# Designing a nanobody against UPF0102 protein F4X08_15115

Target, UPF0102 protein F4X08_15115 from the FCB group: MAPIPGTHPEDNMTASKQILGSRGESIAEAFLRRKGHAVLARNYRDPVSRCEIDLITRDGDELVFVEVKAGTGRRFGDPHSWVDARKQRHIARAARRFLQERRWHETPCRFDVIGIDLSRNPPGVTHLEHAFWSAV

Starting nanobody: QVQLVESGGGLVQVGGSLRLSCVVSGSTFDTSLIGWYRQAPGKRREMVADIEAPGMISYAGSVKGRFTISRDNAKKTSYLQMNNVKPEDTGVYYCRLKDDRDYWGQGTQVTVSS

The predicted pose of the binder on its target:
């Protein structure tokens, strides 16, 4: 599909970043639904810490906290470089809040990462189940 | 009459490589999710890798960078290339085809020895 013409460069850059991130999350969501996940939340933010989780899903009886990375080309990189230790702690903090709000103290859960390569047609998807571990 | 036959298992030394194959018959294969699961003694069966289409792949974090899944639709075959194997990779490896239903192979034993 051809790009939409007619906007200013600054607007295009801002809109393109928002569209790129939103498109990546939509692709990841569709991918997980085809694998049988049920989507529970999008762009969840812990109201206290403001830490965020891109997608929260259920895979069978397991809750899945998902970080989505979208980009173009090989700069997109090795999956282990997508979520550093600081980001892992922030995701885990938001996950604990999500569980507390729902009083799901004994629900099995895991942390997944999905990379979306928007330079491919169709876009490439690399999904790492149990990409990192954290106590919640 | 969907059948999945795994092959390529065996004994492999730590750090070595092994390639598993899963040949599928009785299915259209091209539109199905195909994957590999493993089960060690006393443990639950766990996902290792699956592939929906070229470039649409899942891996367990524990095999990241060491295992590669692929499929050849013309041969109705999925491959699991296992590199730099570790003792914890020991187990029975099962092929899974998900269509309207789940189909499983009989399994092939992989044993990693030091």
């Amino acid at each position: 599909m051809a790009p939409i013409p007619g906007t200013h460069p600054e607007d295009n850059m801002t809109a393109s970043k928002q569209i790129l991130g939103s498109r990546g999350e939509s692709i990841a969501e569709a991918f997980l639904r085809r694998k049988g996940h049920a989507v529970l939340a999008r762009n969840y933010r812990d109201p206290v810490s403001r830490c965020e989780i891109d997608l929260i899903t259920r895979d069978g009886d397991e809750l899945v906290f998902v970080e989505v990375k979208a980009g173009t080309g090989r700069r997109f990189g090795d999956p282990h470089s997508w979520v550093d230790a600081r980001k892992q702690r922030h995701i885990a903090r938001a996950a604990r809040r999500f569980l507390q709000e729902r009083r799901w103290h004994e629900t099995p859960c895991r942390f997944d990462v999905i990379g979306i390569d928007l330079s491919r047609n169709p876009p490439g998807v690399t999904h790492l189940e149990h990409a990192f571990w954290s106590a919640v | 009459q969907v059948q999945l036959v795994e092959s390529g298992g065996g004994l492999v030394q730590v750090g070595g490589s092994l390639r598993l194959s899963c040949v599928v018959s009785g299915s259209t294969f091209d539109t199905s999710l195909i994957g590999w699961y493993r089960q060690a003694p006393g443990k639950r069966r766990e996902m290792v890798a699956d592939i929906e289409a070229p470039g649409m792949i899942s891996y367990a974090g524990s095999v990241k960078g060491r295992f590669t899944i692929s499929r050849d639709n013309a041969k109705k075959t999925s491959y699991l290339q296992m590199n730099n194997v570790k003792p914890e990779d020991t187990g029975v490896y099962y092929c899974r085809l998900k269509d309207d239903r789940d189909y499983w192979g009989q399994g092939t034993q992989v044993t990693v020895s030091s």

The site combines a target helix bearing Phe31, Arg34 and Lys35 with a strand running from Gly124 to Glu129, flanked by loops. The nanobody's CDR2 pairs with that strand through backbone hydrogen bonds, while its Asp50 and Glu52 form salt bridges to the helix. Numbering is sequential along each chain, not by an antibody scheme.

Every structure and binding outcome here is computed, not measured. Each candidate modifies the best design so far and is compared with it.

## 1. Ser58 to Ala

Replacing Ser58 with Ala in CDR2 makes predicted binding much weaker. Serine hydrogen-bonds to target Lys35 and His127, linking helix and strand. Alanine lacks the hydroxyl, which probably explains why no reliable complex emerges.

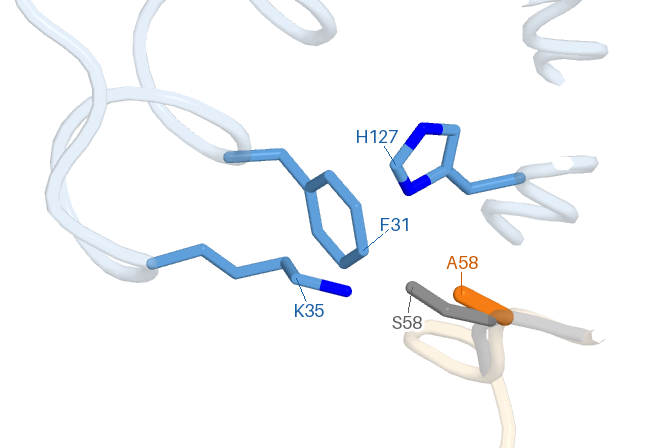
Ser58 to Ala, overlaid on the earlier pose, with the old side chain gray, the new one orange and target Phe31, Lys35 and His127 blue. Each close-up shows one of several predicted models, with close polar atoms joined by dashes; the description keeps to bonds found in a majority of the models.

## 2. Pro54 to Gly and Met56 to Glu

Changing Pro54 to Gly and Met56 to Glu in CDR2 brings a large predicted loss. Proline only grazes target Arg120, while methionine rests against target Val125. The new pose is uncertain, and either a looser loop or a charge beside valine could be responsible.

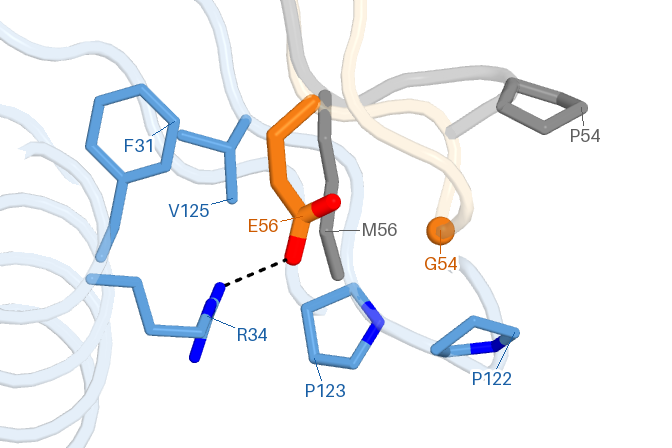
Pro54 to Gly and Met56 to Glu, with target Phe31, Arg34 and Val125.

## 3. Asp50 to Asn

With Asp50 changed to Asn in CDR2, the nanobody is predicted to bind far more weakly. No dependable pose is found. Asparagine is similar in size but neutral, so losing the salt bridge to target Lys35 is the likely cause.

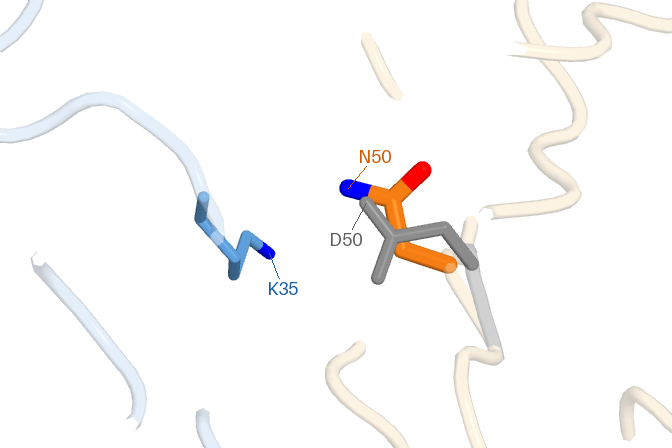
Asp50 to Asn, overlaid on the earlier pose near target Lys35.

## 4. Glu52 to Asp

Shortening Glu52 to Asp in CDR2 has a strongly negative predicted effect. Glutamate lies along target Arg34 and pairs with its charge. Aspartate stays negative but may lack the reach, although the pose is too uncertain to confirm this.

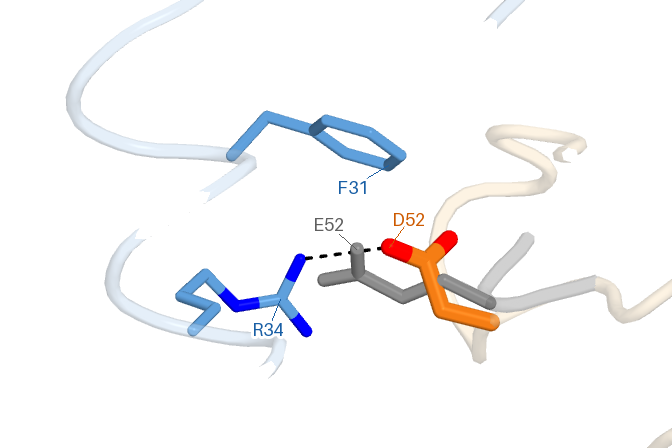
Glu52 to Asp, with target Phe31 and Arg34.

## 5. Asp50 to Ser and Met56 to Val

Together, Asp50 to Ser and Met56 to Val leave predicted binding about the same. Serine gives up the salt bridge and only brushes target Lys35, while valine keeps contact with target Val125 and adds Phe31. The extra hydrophobic packing may offset the lost charge. The starting design stays in place.

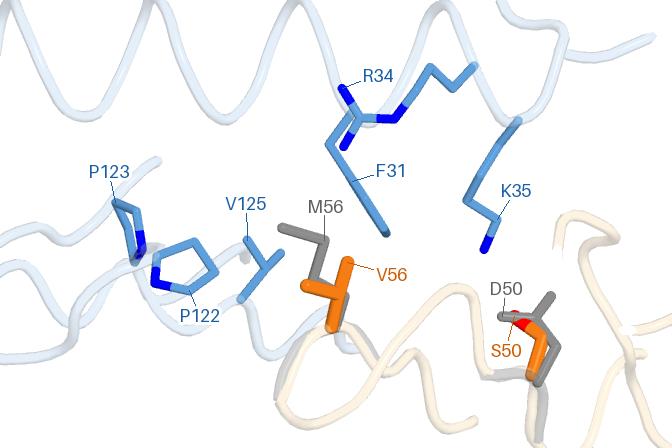
Asp50 to Ser and Met56 to Val, with target Phe31, Lys35 and Val125.

## 6. Ser58 to Met

The replacement of Ser58 with Met causes a large predicted loss. The nanobody cannot be placed with confidence. Methionine offers no hydroxyl to target Lys35 and His127, and its length may crowd them.

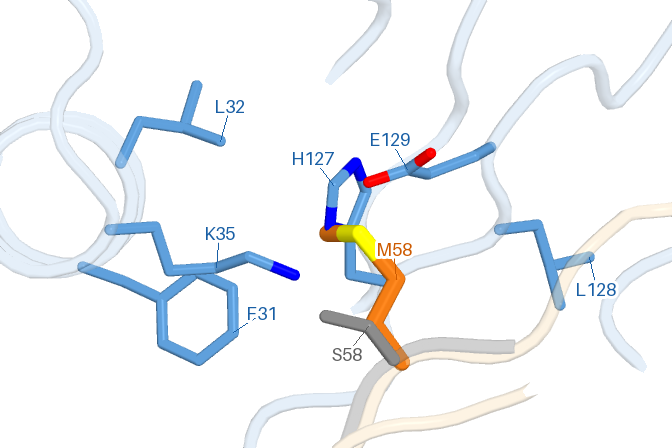
Ser58 to Met, overlaid on the earlier pose near target Phe31, Lys35 and His127.

## 7. Gly55 to Tyr

Changing Gly55 to Tyr in CDR2 makes predicted binding stronger. The backbone hydrogen bond to target Val125 remains, and the new side chain both lies against target Arg120 and hydrogen-bonds to it. Nanobody Met56 also gains contact with target Phe31. Aromatic rings pair well with arginine's flat charged group, a plausible source of the gain. This becomes the best design so far.

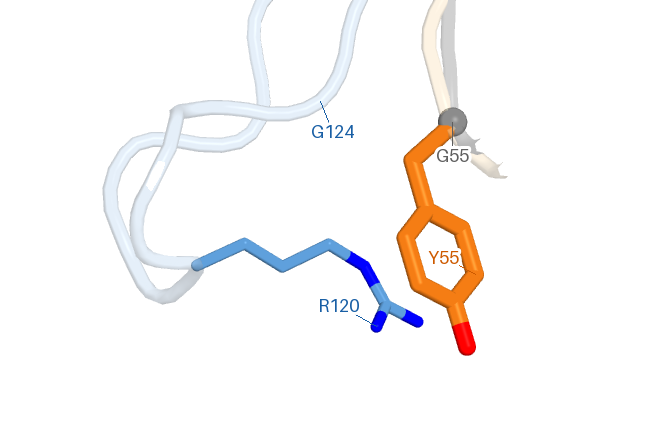
Gly55 to Tyr, with target Arg120 and Gly124.

## 8. Asp50 to Ser

On its own, Asp50 to Ser makes predicted binding much weaker. Serine has no lasting target contact, and nanobody Glu52 and Lys64 lose their packing against target Arg34 and Pro79, respectively. New contacts with target Leu128 and Ala131 apparently do not compensate. This hints that Val56 cushioned the same replacement in candidate 5, though that design also lacked Tyr55.

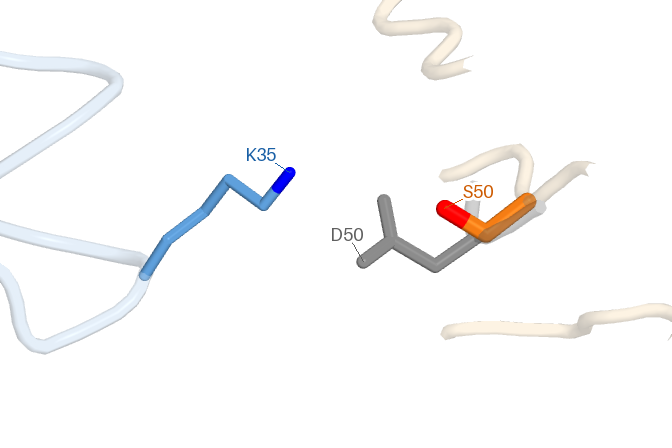
Asp50 to Ser, with target Lys35.

## 9. Ser58 to Gln

With Ser58 replaced by Gln, the predicted effect is strongly negative. No trustworthy pose results, even though glutamine can form hydrogen bonds. Alongside alanine and methionine, this suggests that the space between target Lys35 and His127 needs a side chain both small and polar.

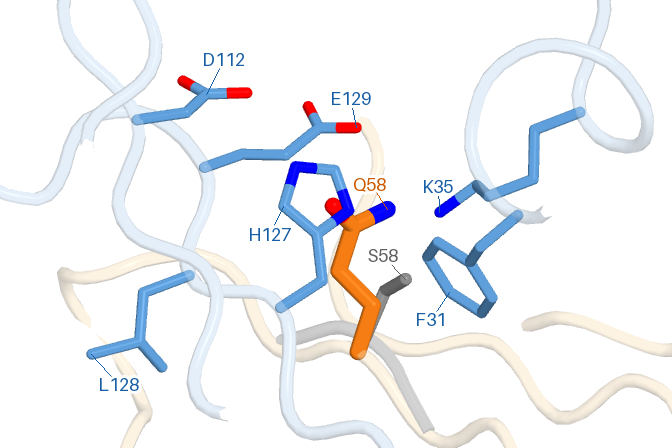
Ser58 to Gln, overlaid on the earlier pose near target Phe31, Lys35 and His127.

## 10. Asp50 to Tyr and Tyr55 to Leu

Combining Asp50 to Tyr with Tyr55 to Leu gives a large predicted loss. The pair removes both the charge facing target Lys35 and the ring against target Arg120. The complex is poorly defined, and the two effects cannot be separated.

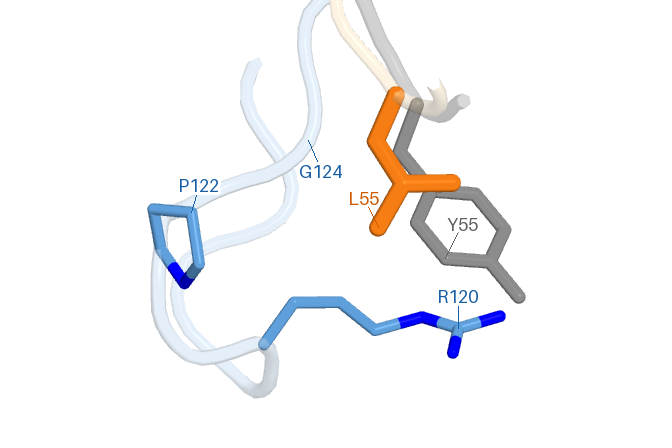
Tyr55 to Leu, one of the two replacements, with target Arg120, Pro122 and Gly124.

## 11. Ile57 to Leu and Tyr59 to Thr

With Ile57 changed to Leu and Tyr59 to Thr in CDR2, the nanobody is predicted to bind more tightly. Both positions keep their backbone hydrogen bonds, 57 to target Val125 and His127, and 59 to target His127 and Glu129.

The differences appear elsewhere. Nanobody Leu33 in CDR1 now meets target Lys35, framework Lys64 forms a salt bridge with target Asp78, and Met56 trades target Phe31 for Pro122. Tyr55 loses its hydrogen bond to target Arg120 but stays against it. The pair may seat the nanobody better, though neither replacement can take the credit alone. Both are carried forward with Tyr55.

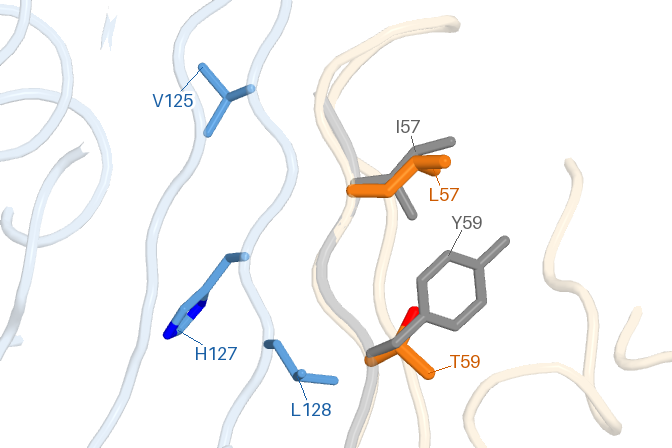
Ile57 to Leu and Tyr59 to Thr, with target Val125, His127 and Leu128.

## 12. Met56 to Phe

Predicted binding is much weaker when Met56 becomes Phe. The ring keeps target Val125 and swaps Pro122 for Phe31 and Arg34. Nanobody Tyr55 regains its hydrogen bond, but Leu33 leaves target Lys35, Glu52 stops packing against target Arg34, and the Lys64 salt bridge breaks. The rigid ring may push the rest of the interface out of position.

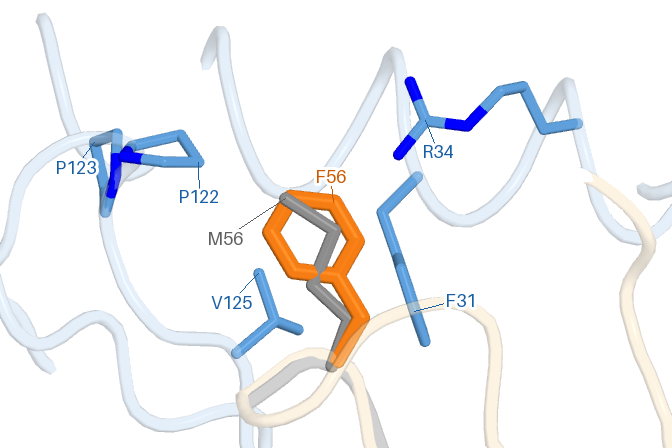
Met56 to Phe, with target Phe31, Arg34, Pro122 and Val125.

## 13. Glu52 to Asn and Arg96 to Glu

Replacing Glu52 with Asn and CDR3 Arg96 with Glu produces a large predicted loss. No convincing pose remains. Asparagine cannot form the salt bridge to target Arg34, while Arg96 makes only marginal contact with target Lys35. The lost bridge is a reasonable suspect, but the charge reversal may also matter.

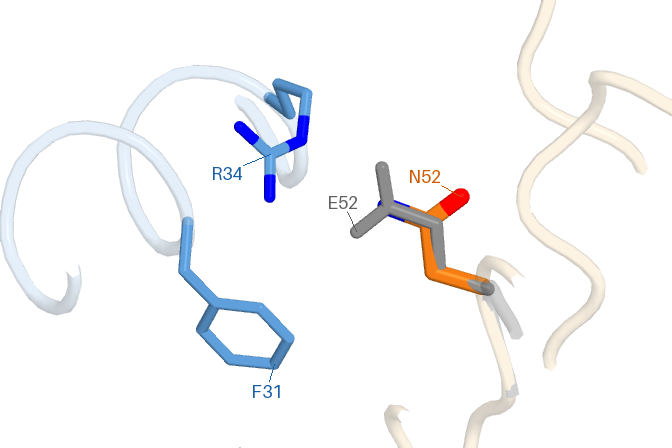
Glu52 to Asn, one of the two replacements, overlaid on the earlier pose near target Phe31 and Arg34.

## 14. Tyr55 to Trp

Enlarging Tyr55 to Trp makes predicted binding weaker. Tryptophan keeps the contact with target Arg120 and the backbone bond to Val125, and adds Gly124. However, nanobody Met56 moves from target Pro122 to Phe31, and Lys64 loses its bridge to target Asp78. The larger ring may disturb the overall fit.

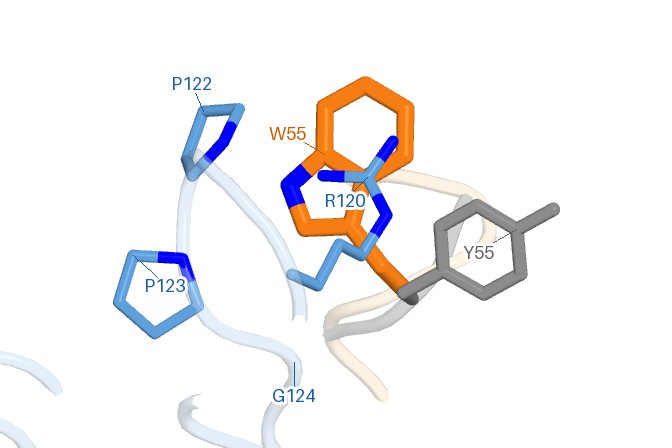
Tyr55 to Trp, with target Arg120, Pro122 and Gly124.

## 15. Arg96 to Glu and Lys98 to Asn

Changing Arg96 to Glu and Lys98 to Asn in CDR3 has a strongly negative predicted effect. Lys98 lies against target Lys35 before the change, and afterwards the pose is unreliable. Removing positive charges near a lysine might seem helpful, so lost packing or an altered CDR3 shape is a likelier explanation than charge repulsion.

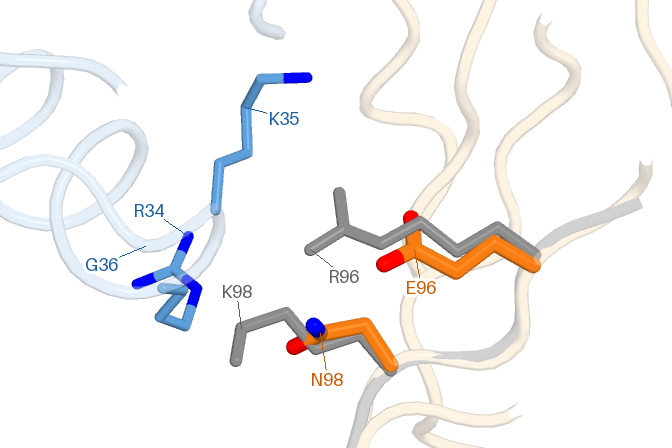
Arg96 to Glu and Lys98 to Asn, overlaid on the earlier pose near target Arg34, Lys35 and Gly36.

## 16. Tyr55 to Gln and Arg96 to Ser

With Tyr55 replaced by Gln and Arg96 by Ser, the design is predicted to bind more weakly. Glutamine keeps the contact with target Arg120 and the backbone bond to Val125, and adds Gly124. Serine loses only a faint contact with target Lys35. These contacts do not explain the loss or show which replacement causes it.

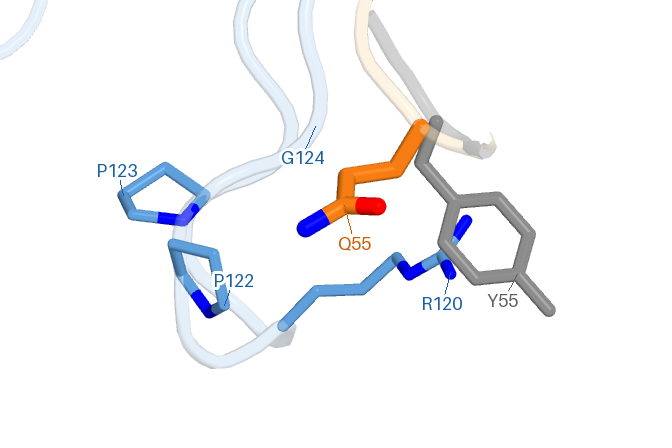
Tyr55 to Gln, one of the two replacements, with target Arg120, Pro122 and Gly124.

## The final design and what the target wants

The best design overall is candidate 11, carrying Gly55 to Tyr, Ile57 to Leu and Tyr59 to Thr. Its predicted binding is much stronger than that of the starting nanobody, and its interface is modelled with confidence.

Final nanobody: QVQLVESGGGLVQVGGSLRLSCVVSGSTFDTSLIGWYRQAPGKRREMVADIEAPYMLSTAGSVKGRFTISRDNAKKTSYLQMNNVKPEDTGVYYCRLKDDRDYWGQGTQVTVSS

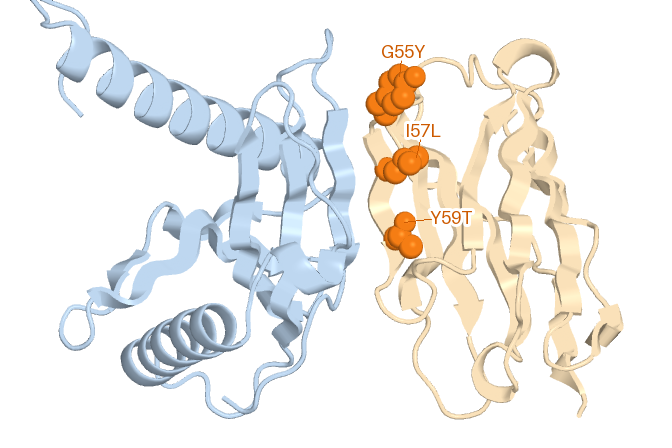
The final complex, with the target pale blue, the nanobody pale orange and the side chains that differ from the start as orange spheres.

The predictions favor a binder that pairs its backbone with the target strand at Val125, His127 and Glu129, here through nanobody positions 55, 57, 59 and 61. Leu57 and Thr59 suit this pairing in combination.

Against the helix, they favor Asp50 for target Lys35, the full reach of Glu52 for target Arg34, and the small hydroxyl side chain of Ser58 between target Lys35 and His127. Tyrosine does best among the residues tried at 55, beside target Arg120, and flexible, hydrophobic Met56 fits against target Val125 and Pro122. Nanobody Leu33, Met47, Lys64 and Lys98 supply supporting contacts.

The predictions argue against replacing Ser58, shortening Glu52, neutralizing Asp50 on its own, or placing bulkier rings at 55 or 56. Arg96 and Lys98 are best left alone, although they are changed only in pairs of replacements. A new local contact is worth little if it unsettles the rest of the interface.